Client: My target is the UPF0145 protein MTES_1928 from Microbacterium: MLVTTMNDVPGRQITEVFGEVTGLTVRARNLGVQFGAGLKSIFGGELQGLTKQLQESRDEAKQRLIEQAQALGADAVIAMRFDTSEVAQNFQEVVAYGTAVKLA

My starting binder is this nanobody: EVQLLESGGGEVQPGGSLRLSCAASGFDFSKSSMSWYRQAPGKQREWVSTINDRDVPNYAESVKGRFTISRDNAKNTLYLQMSSLRAEDTAVYYCAKWKPRYSRADPSDRFYWGQGTLVTVKP

Here is the predicted structure of the unmutated complex.
Amino acid sequence: MLVTTMNDVPGRQITEVFGEVTGLTVRARNLGVQFGAGLKSIFGGELQGLTKQLQESRDEAKQRLIEQAQALGADAVIAMRFDTSEVAQNFQEVVAYGTAVKLA
Amino acid sequence: EVQLLESGGGEVQPGGSLRLSCAASGFDFSKSSMSWYRQAPGKQREWVSTINDRDVPNYAESVKGRFTISRDNAKNTLYLQMSSLRAEDTAVYYCAKWKPRYSRADPSDRFYWGQGTLVTVKP
């Protein structure tokens, strides 16, 4: 499945628009990892545990978006974006969204 | 008028196989994406597989390697070959065709649906 942040696919004509597709994931933040990461920030290190958690949430949201597009029989998702929000101190919401289309 | 009629359901032992069929009419079958969905008792209807008008199939992760979607455009018929069946595959299976409009009030209104065919995999 082609997924792009562009509003079109160069060299391919959009022949049908299936509409919006989304993938959502919600994850608890690991407060213990954040505390340990704060100590490593004093020494200038990257927050590896938090980076990994964020990458996993993003990948899951995108995969759920792709599955929705596949169920519609789409060839691509265009204008793909991520959005995140904190709902409480203890968790985050990650959404992938875009437009599912058919290509010539 | 779009009409979809599923058949081929029945009872089967774990590890067994079934082939479902969906007779379609009232639209240009060869230019349409066609899908299978299923609904277990007390659960929401879930996507199983879709085949587009270029015969490119896609599958839900839970059925990859066990189920095969196919179509016969000369007969206006969609198929689902199910193998290595498990108890969790027990459900009513629905044939579906995407509607060319946005459904904002009811996500199931994105599709035309058949009446369904029951598949029971004995424990």
């Amino acid at each position: 499945m082609l997924v792009t942040t562009m509003n079109d696919v160069p060299g391919r004509q959009i022949t049908e628009v299936f509409g919006e597709v989304t993938g959502l994931t919600v994850r608890a933040r690991n407060l213990g990892v954040q505390f340990g990461a704060g100590l490593k920030s004093i020494f200038g290190g990257e927050l590896q545990g938090l980076t990994k958690q964020l990458q996993e949430s993003r990948d899951e949201a995108k995969q759920r978006l792709i599955e929705q597009a596949q169920a519609l029989g789409a060839d691509a998702v265009i204008a793909m974006r991520f959005d995140t929000s904190e709902v409480a101190q203890n968790f985050q919401e990650v959404v992938a969204y875009g437009t599912a289309v058919k290509l010539a | 008028e779009v009409q979809l009629l599923e058949s081929g359901g029945g009872e089967v032992q774990p590890g067994g196989s079934l082939r479902l069929s969906c007779a379609a009419s009232g639209f240009d079958f060869s230019k349409s994406s066609m899908s299978w969905y299923r609904q277990a008792p007390g659960k929401q209807r879930e996507w199983v597989s879709t085949i587009n008008d270029r015969d490119v199939p896609n599958y839900a992760e839970s059925v990859k390697g066990r189920f095969t979607i196919s179509r016969d455009n000369a007969k206006n018929t969609l198929y689902l070959q199910m193998s290595s069946l498990r108890a969790e595959d027990t459900a009513v299976y629905y044939c579906a065709k995407w509607k060319p409009r946005y459904s904002r009030a009811d996500p199931s209104d994105r599709f035309y649906w058949g009446q369904g065919t029951l598949v029971t995999v004995k424990p």

Where does it sit?

Consultant: On a patch made of the target's helix from Glu67 to Leu72, the adjoining Gly73 and Asp75, and strand residues including Glu16, Phe18, Glu20, Lys102 and Leu103. Numbering is sequential along each chain, with no antibody scheme. All structures and outcomes here are computed, and none has been measured.

The binder's Ser35 in CDR1 and Thr50 in CDR2 hydrogen-bond to the backbone of target Ala71. Framework Trp47 lies against target Glu67, Gln70 and Ala71, and binder Asn58 hydrogen-bonds to that same Gln70. In CDR2, Asp53 and Arg54 form salt bridges with target Lys102 and Asp75, respectively. In CDR3, Trp98 rests on target Glu16 and Phe18.

Client: Let's call the best design so far the incumbent and make each change to it. Does Thr50Ala disrupt the binder's association with the target?

Consultant: Yes, association is predicted to suffer. Thr50 both touches target Ala71 and hydrogen-bonds to its backbone. The alanine variant cannot be placed reliably, so its contacts are unknown, but a smaller side chain without a hydroxyl plausibly does that job less well.

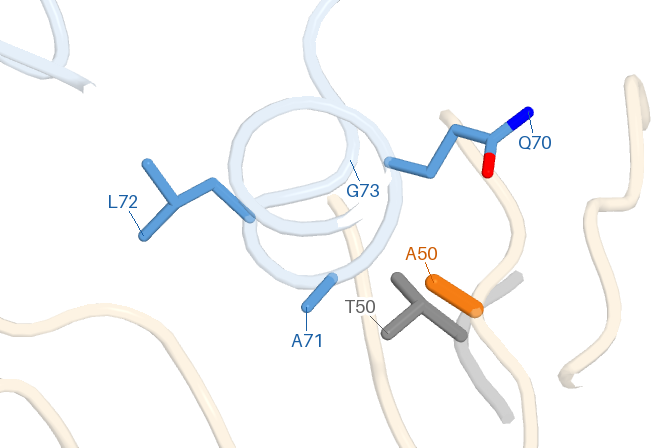
Thr50Ala beside target Gln70, Ala71, Leu72 and Gly73, with the old side chain gray, the new one orange and target residues blue. Here and below, any dashes link polar atoms that lie close in one sampled model; the description keeps to bonds found in a majority of the models.

Client: Is the Ser33Thr variant worse at binding than the incumbent?

Consultant: Yes, it is predicted to be worse. Ser33, in CDR1, only grazes target Leu72 and Gly73. Threonine keeps the hydroxyl and adds a methyl group, which might crowd this spot, though the variant's structure is too uncertain to show that.

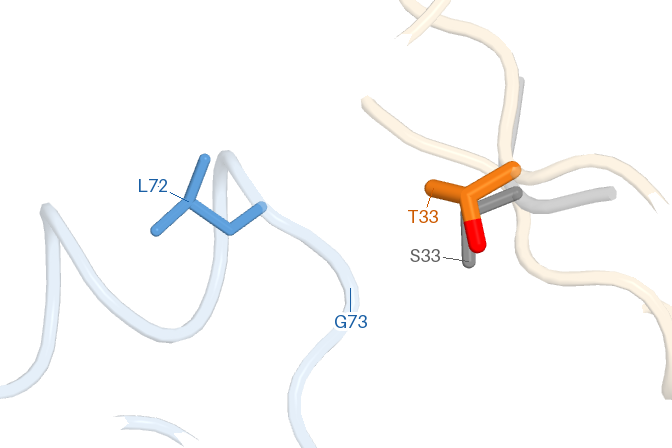
Ser33Thr beside target Leu72 and Gly73.

Client: I need a binder at least as good as the incumbent. Does Arg54Ala clear that bar?

Consultant: No, it is expected to fall short. Arg54 pairs with target Asp75 and hydrogen-bonds to the backbone of target Leu103, although it also lies near the target's positively charged Arg12. The variant has no dependable model, but alanine's side chain can make neither bond. I infer that those bonds outweigh the repulsion.

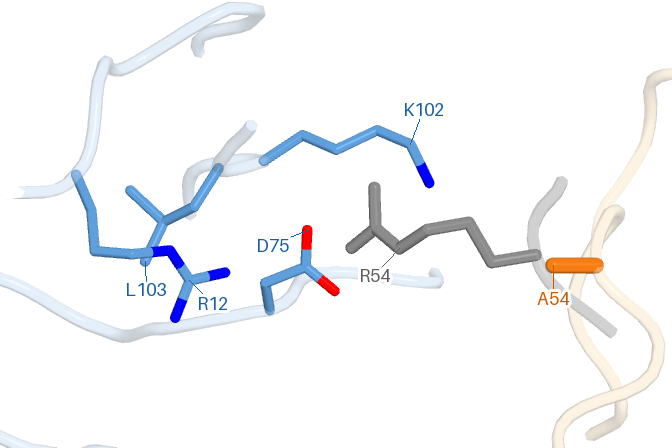
Arg54Ala with target Arg12, Asp75, Lys102 and Leu103.

Client: True or false: relative to the incumbent, Thr50Asn would favor binding.

Consultant: False; the prediction is that it disfavors binding. Asparagine can donate hydrogen bonds, but its reach and shape differ from threonine's, and where it would settle is unclear. Polarity alone seems insufficient beside target Ala71, where threonine may offer a hydroxyl and a snug fit together.

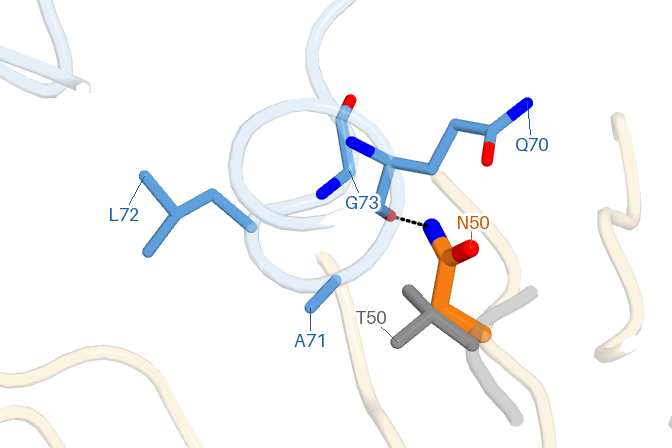
Thr50Asn with target Gln70, Ala71, Leu72 and Gly73.

Client: Does Tyr102Val disrupt association?

Consultant: No, modelled association is about the same, and the incumbent stays. The binder's Tyr102, in CDR3, only brushes target Phe18. Valine makes no lasting contact, and binder Trp47 also loses its packing against target Glu67. Neither contact appears to count for much in this design.

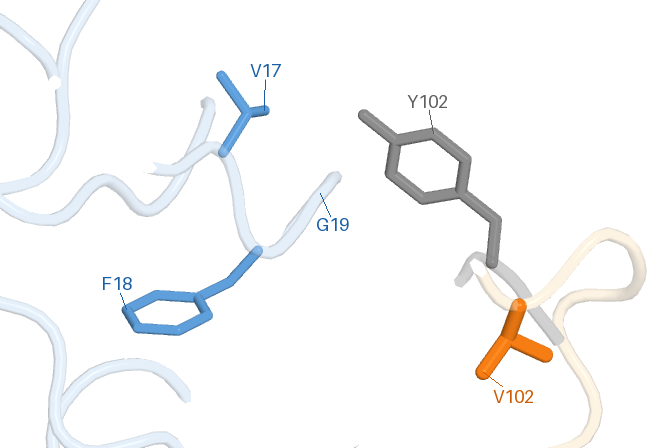
Tyr102Val near target Val17, Phe18 and Gly19.

Client: Is Tyr102Ile worse at binding than the incumbent?

Consultant: No, they are comparable in the predictions, so the change is not kept. This variant's position on the target is uncertain. Still, its outcome agrees with valine's, suggesting that the ring's light touch on target Phe18 adds little.

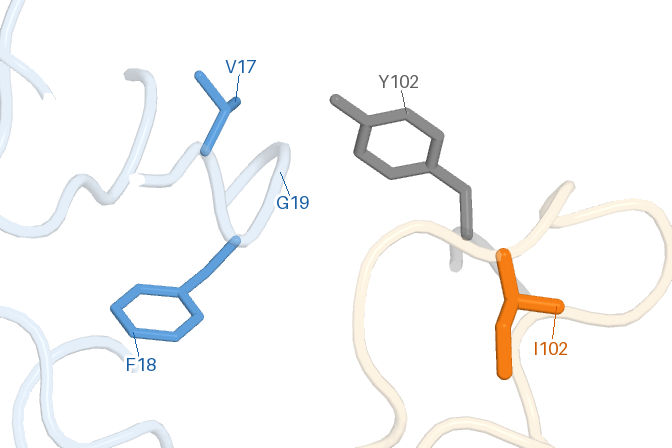
Tyr102Ile, overlaid on the earlier design's pose, near target Val17, Phe18 and Gly19.

Client: Does Asp53Tyr at least match the incumbent?

Consultant: No, its predicted binding falls short. Asp53 offers a negative charge to target Lys102, whereas tyrosine is neutral and much larger. Without a trustworthy structure for the variant, I cannot separate the missing charge from the added bulk.

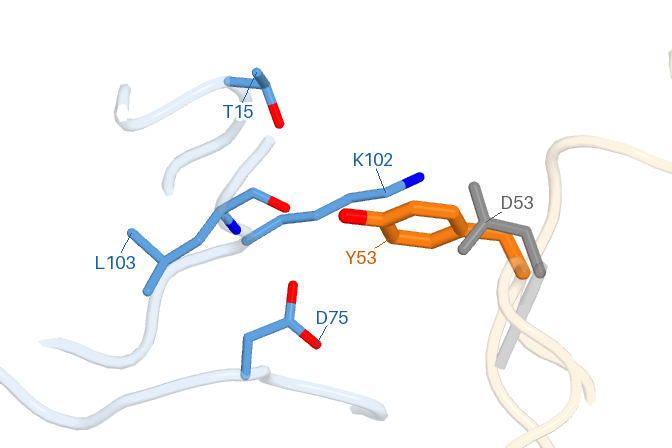
Asp53Tyr, overlaid on the earlier design's pose, with target Thr15, Asp75, Lys102 and Leu103.

Client: True or false: Phe111Val would favor binding over the incumbent.

Consultant: False; it is computed to disfavor binding. Phe111, in CDR3, makes only glancing contact with target Ala71 and Leu72, and the valine variant yields no reliable arrangement. Such light contacts do not explain the loss, though the ring might help support its own loop.

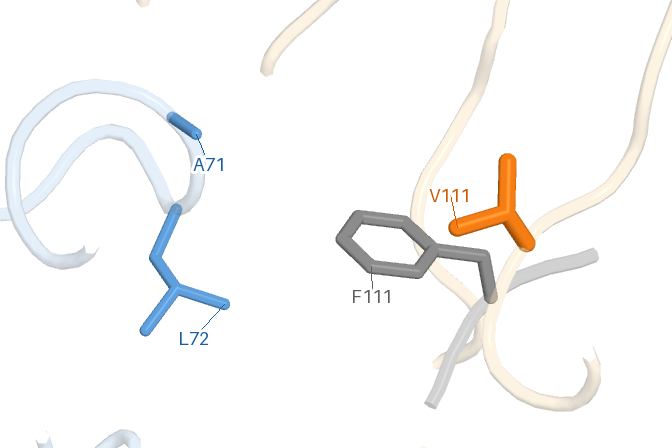
Phe111Val beside target Ala71 and Leu72.

Client: Does Arg54Ser disrupt association?

Consultant: Yes, weaker association is predicted. The variant's contacts cannot be assigned, but serine is uncharged and probably too short to reach both target Asp75 and the Leu103 backbone as arginine does. Like alanine, it removes the positive charge near target Arg12 with no net benefit.

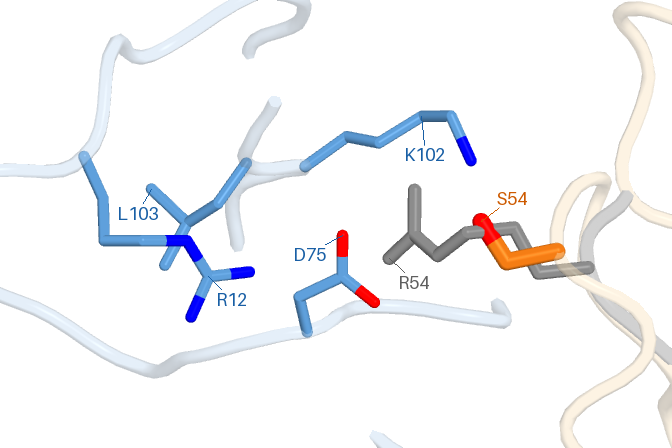
Arg54Ser with target Arg12, Asp75, Lys102 and Leu103.

Client: Is Asp53Ala a worse binder than the incumbent?

Consultant: Yes, worse by prediction. Its placement is doubtful, but the comparison with tyrosine helps: alanine removes the charge facing target Lys102 without adding bulk. That points to the salt bridge as what both variants lack.

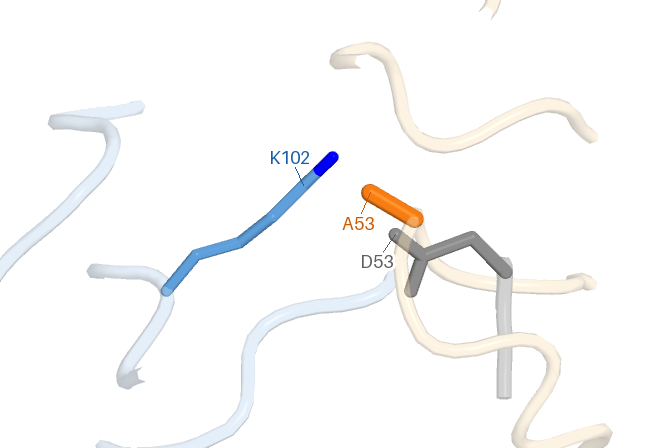
Asp53Ala opposite target Lys102.

Client: I need to hold the incumbent's level. Does Asp53Gly manage that?

Consultant: No, it is expected to bind less well. Glycine has no side chain to offer target Lys102 and may also loosen CDR2, although no firm structure emerges. Large, small and flexible replacements all lose ground, which suggests that the carboxylate matters. The starting design remains the incumbent.

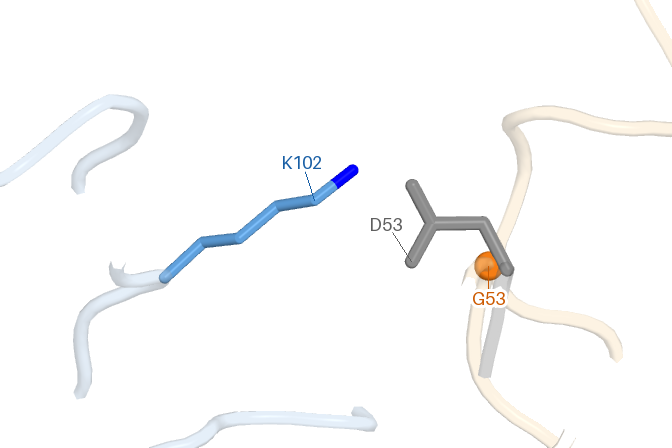
Asp53Gly, overlaid on the earlier design's pose, opposite target Lys102.

Client: True or false: relative to the incumbent, Trp98Arg would favor binding.

Consultant: True, and the predicted gain is large, so this variant becomes the incumbent. Tryptophan lies against target Glu16 and Phe18 without answering the glutamate's charge. Arginine forms a salt bridge with Glu16, still packs against Phe18 and also reaches target Leu72. Elsewhere, binder Arg110 gains a hydrogen bond to the backbone of target Glu20.

Arginine probably suits this mixed surface because its long side chain can lie along hydrophobic residues while its charged tip meets the acid.

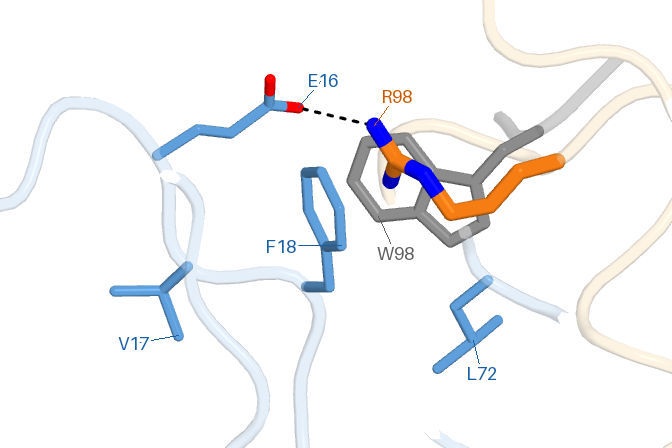
Trp98Arg with target Glu16, Val17, Phe18 and Leu72.

Client: With Arg98 carried forward, does Ser35Arg disrupt association?

Consultant: Yes, severely, according to the prediction. Ser35 sits close enough to the target helix to hydrogen-bond with the backbone of Ala71. The arginine variant has no credible docking arrangement, and I suspect that a space suited to serine cannot hold so long a side chain.

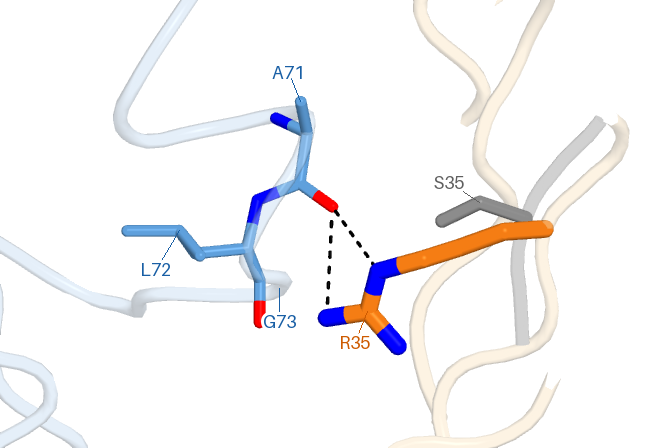
Ser35Arg beside target Ala71, Leu72 and Gly73.

Client: Is Ala105Ser worse at binding than the incumbent?

Consultant: No, it is predicted to be better, and Ser105 joins Arg98 in the new incumbent. Ala105, in CDR3, has no consistent contact with the target, while serine lightly touches target Glu20 and Gln68. A hydroxyl may suit those polar neighbors or steady the loop, but such faint contacts do not fully explain the gain.

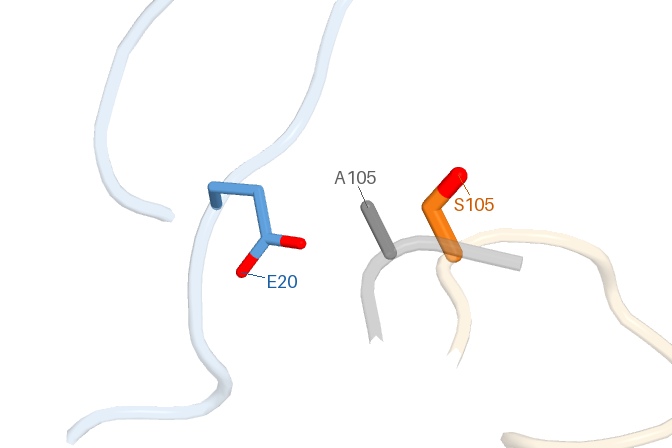
Ala105Ser near target Glu20.

Client: Suppose the next step tries Phe111Val on this incumbent. Does it clear the bar?

Consultant: No, its computed binding falls far short. In this design Phe111 packs against target Leu72, whereas valine keeps no stable contact. Two other CDR3 contacts also disappear: the hydrogen bonds from binder Tyr102 to the backbone of target Glu20 and from binder Arg110 to the backbone of target Phe18. The ring therefore seems both to cover Leu72 and to hold the loop against the target strand.

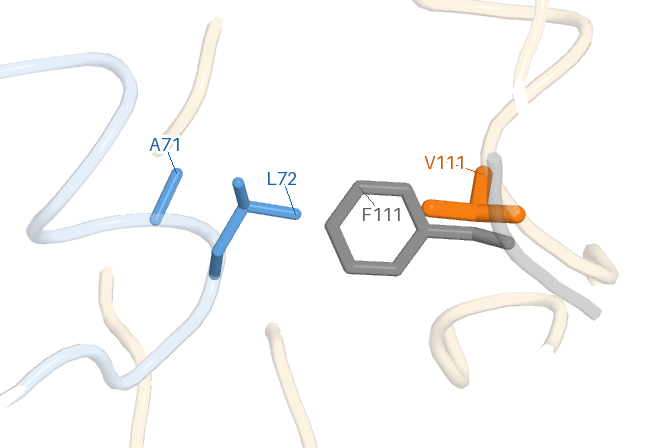
Phe111Val with target Ala71 and Leu72.

Client: True or false: Ser35Leu would favor binding relative to the incumbent.

Consultant: False; it is predicted to disfavor binding strongly. Leucine has no hydroxyl to offer the backbone of target Ala71, and the variant's geometry is unresolved. Since a charged and a hydrophobic replacement both fare badly, the likely problem is their size, the loss of serine's hydrogen bond, or both.

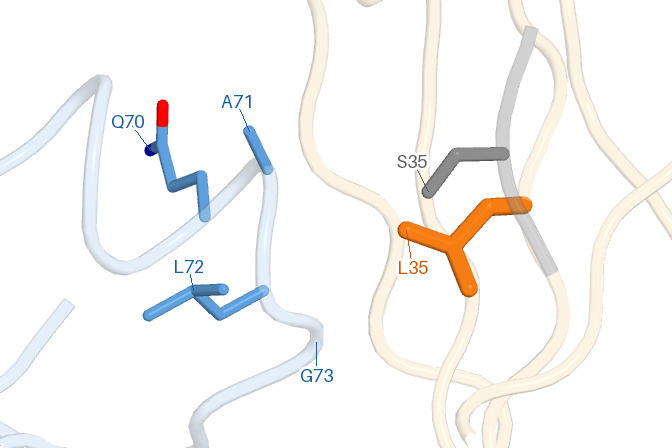
Ser35Leu beside target Gln70, Ala71, Leu72 and Gly73.

Client: Does Arg54Ser disrupt association when made on the present incumbent?

Consultant: Yes, modelled association is far weaker. The salt bridge to target Asp75 and the hydrogen bond to the Leu103 backbone are gone, and serine merely skims target Lys102. Binder Asn52 gains packing against target Gly73, while binder Trp47 loses its contact with target Glu67. The improved CDR3 apparently cannot make up for losing this CDR2 anchor.

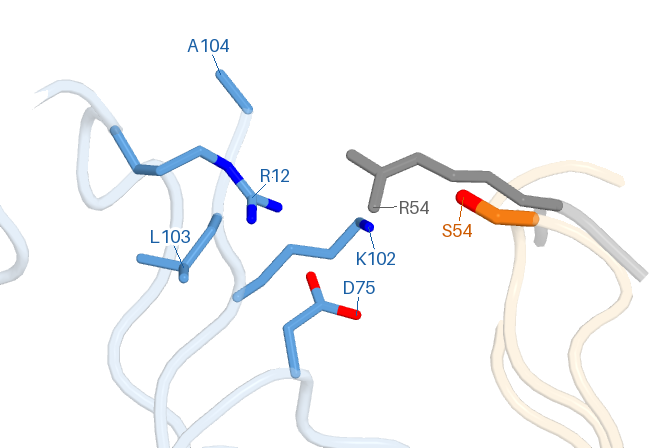
Arg54Ser with target Arg12, Asp75, Lys102, Leu103 and Ala104.

Client: Which design is best overall?

Consultant: Trp98Arg+Ala105Ser, which is predicted to bind far better than the start, with moderate confidence in its modelled interface. Its sequence is: EVQLLESGGGEVQPGGSLRLSCAASGFDFSKSSMSWYRQAPGKQREWVSTINDRDVPNYAESVKGRFTISRDNAKNTLYLQMSSLRAEDTAVYYCAKRKPRYSRSDPSDRFYWGQGTLVTVKP

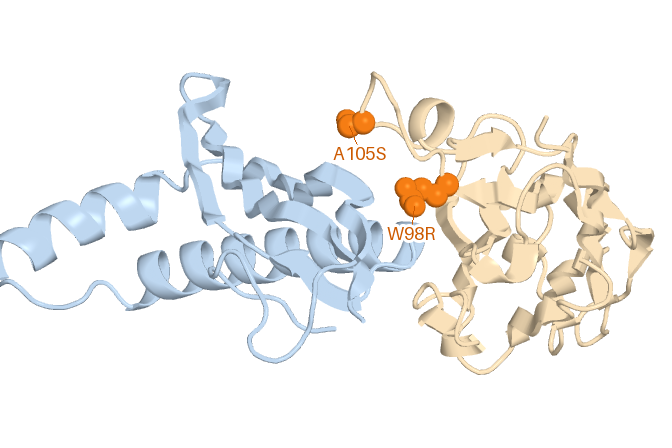
The whole final complex, with the target pale blue, the binder pale orange and the side chains of Trp98Arg+Ala105Ser as orange spheres.

Client: So what does this target want from a binder?

Consultant: The predictions favor matching its charges: binder Arg98 for target Glu16, binder Arg54 for target Asp75, and binder Asp53 for target Lys102. Both arginines seem to use their length too, Arg98 along target Phe18 and Leu72, and Arg54 in reaching the target's Leu103 backbone.

At the backbone of target Ala71, they favor small hydroxyl-bearing side chains, the binder's Ser35 and Thr50. Binder Trp47 and Asn58 also contact that helix, though no step tests them. In CDR3, they favor serine over alanine at 105 and the ring of Phe111 against target Leu72. Binder Tyr102 and Arg110 hydrogen-bond to the target's Phe18 to Glu20 strand in the final design, so the tolerance of position 102 in the starting design may not carry over.

On the binder, the predictions argue against bulk at 35, threonine at 33, alanine or asparagine at 50, removing the charge at 53 or 54, and shrinking Phe111 to valine.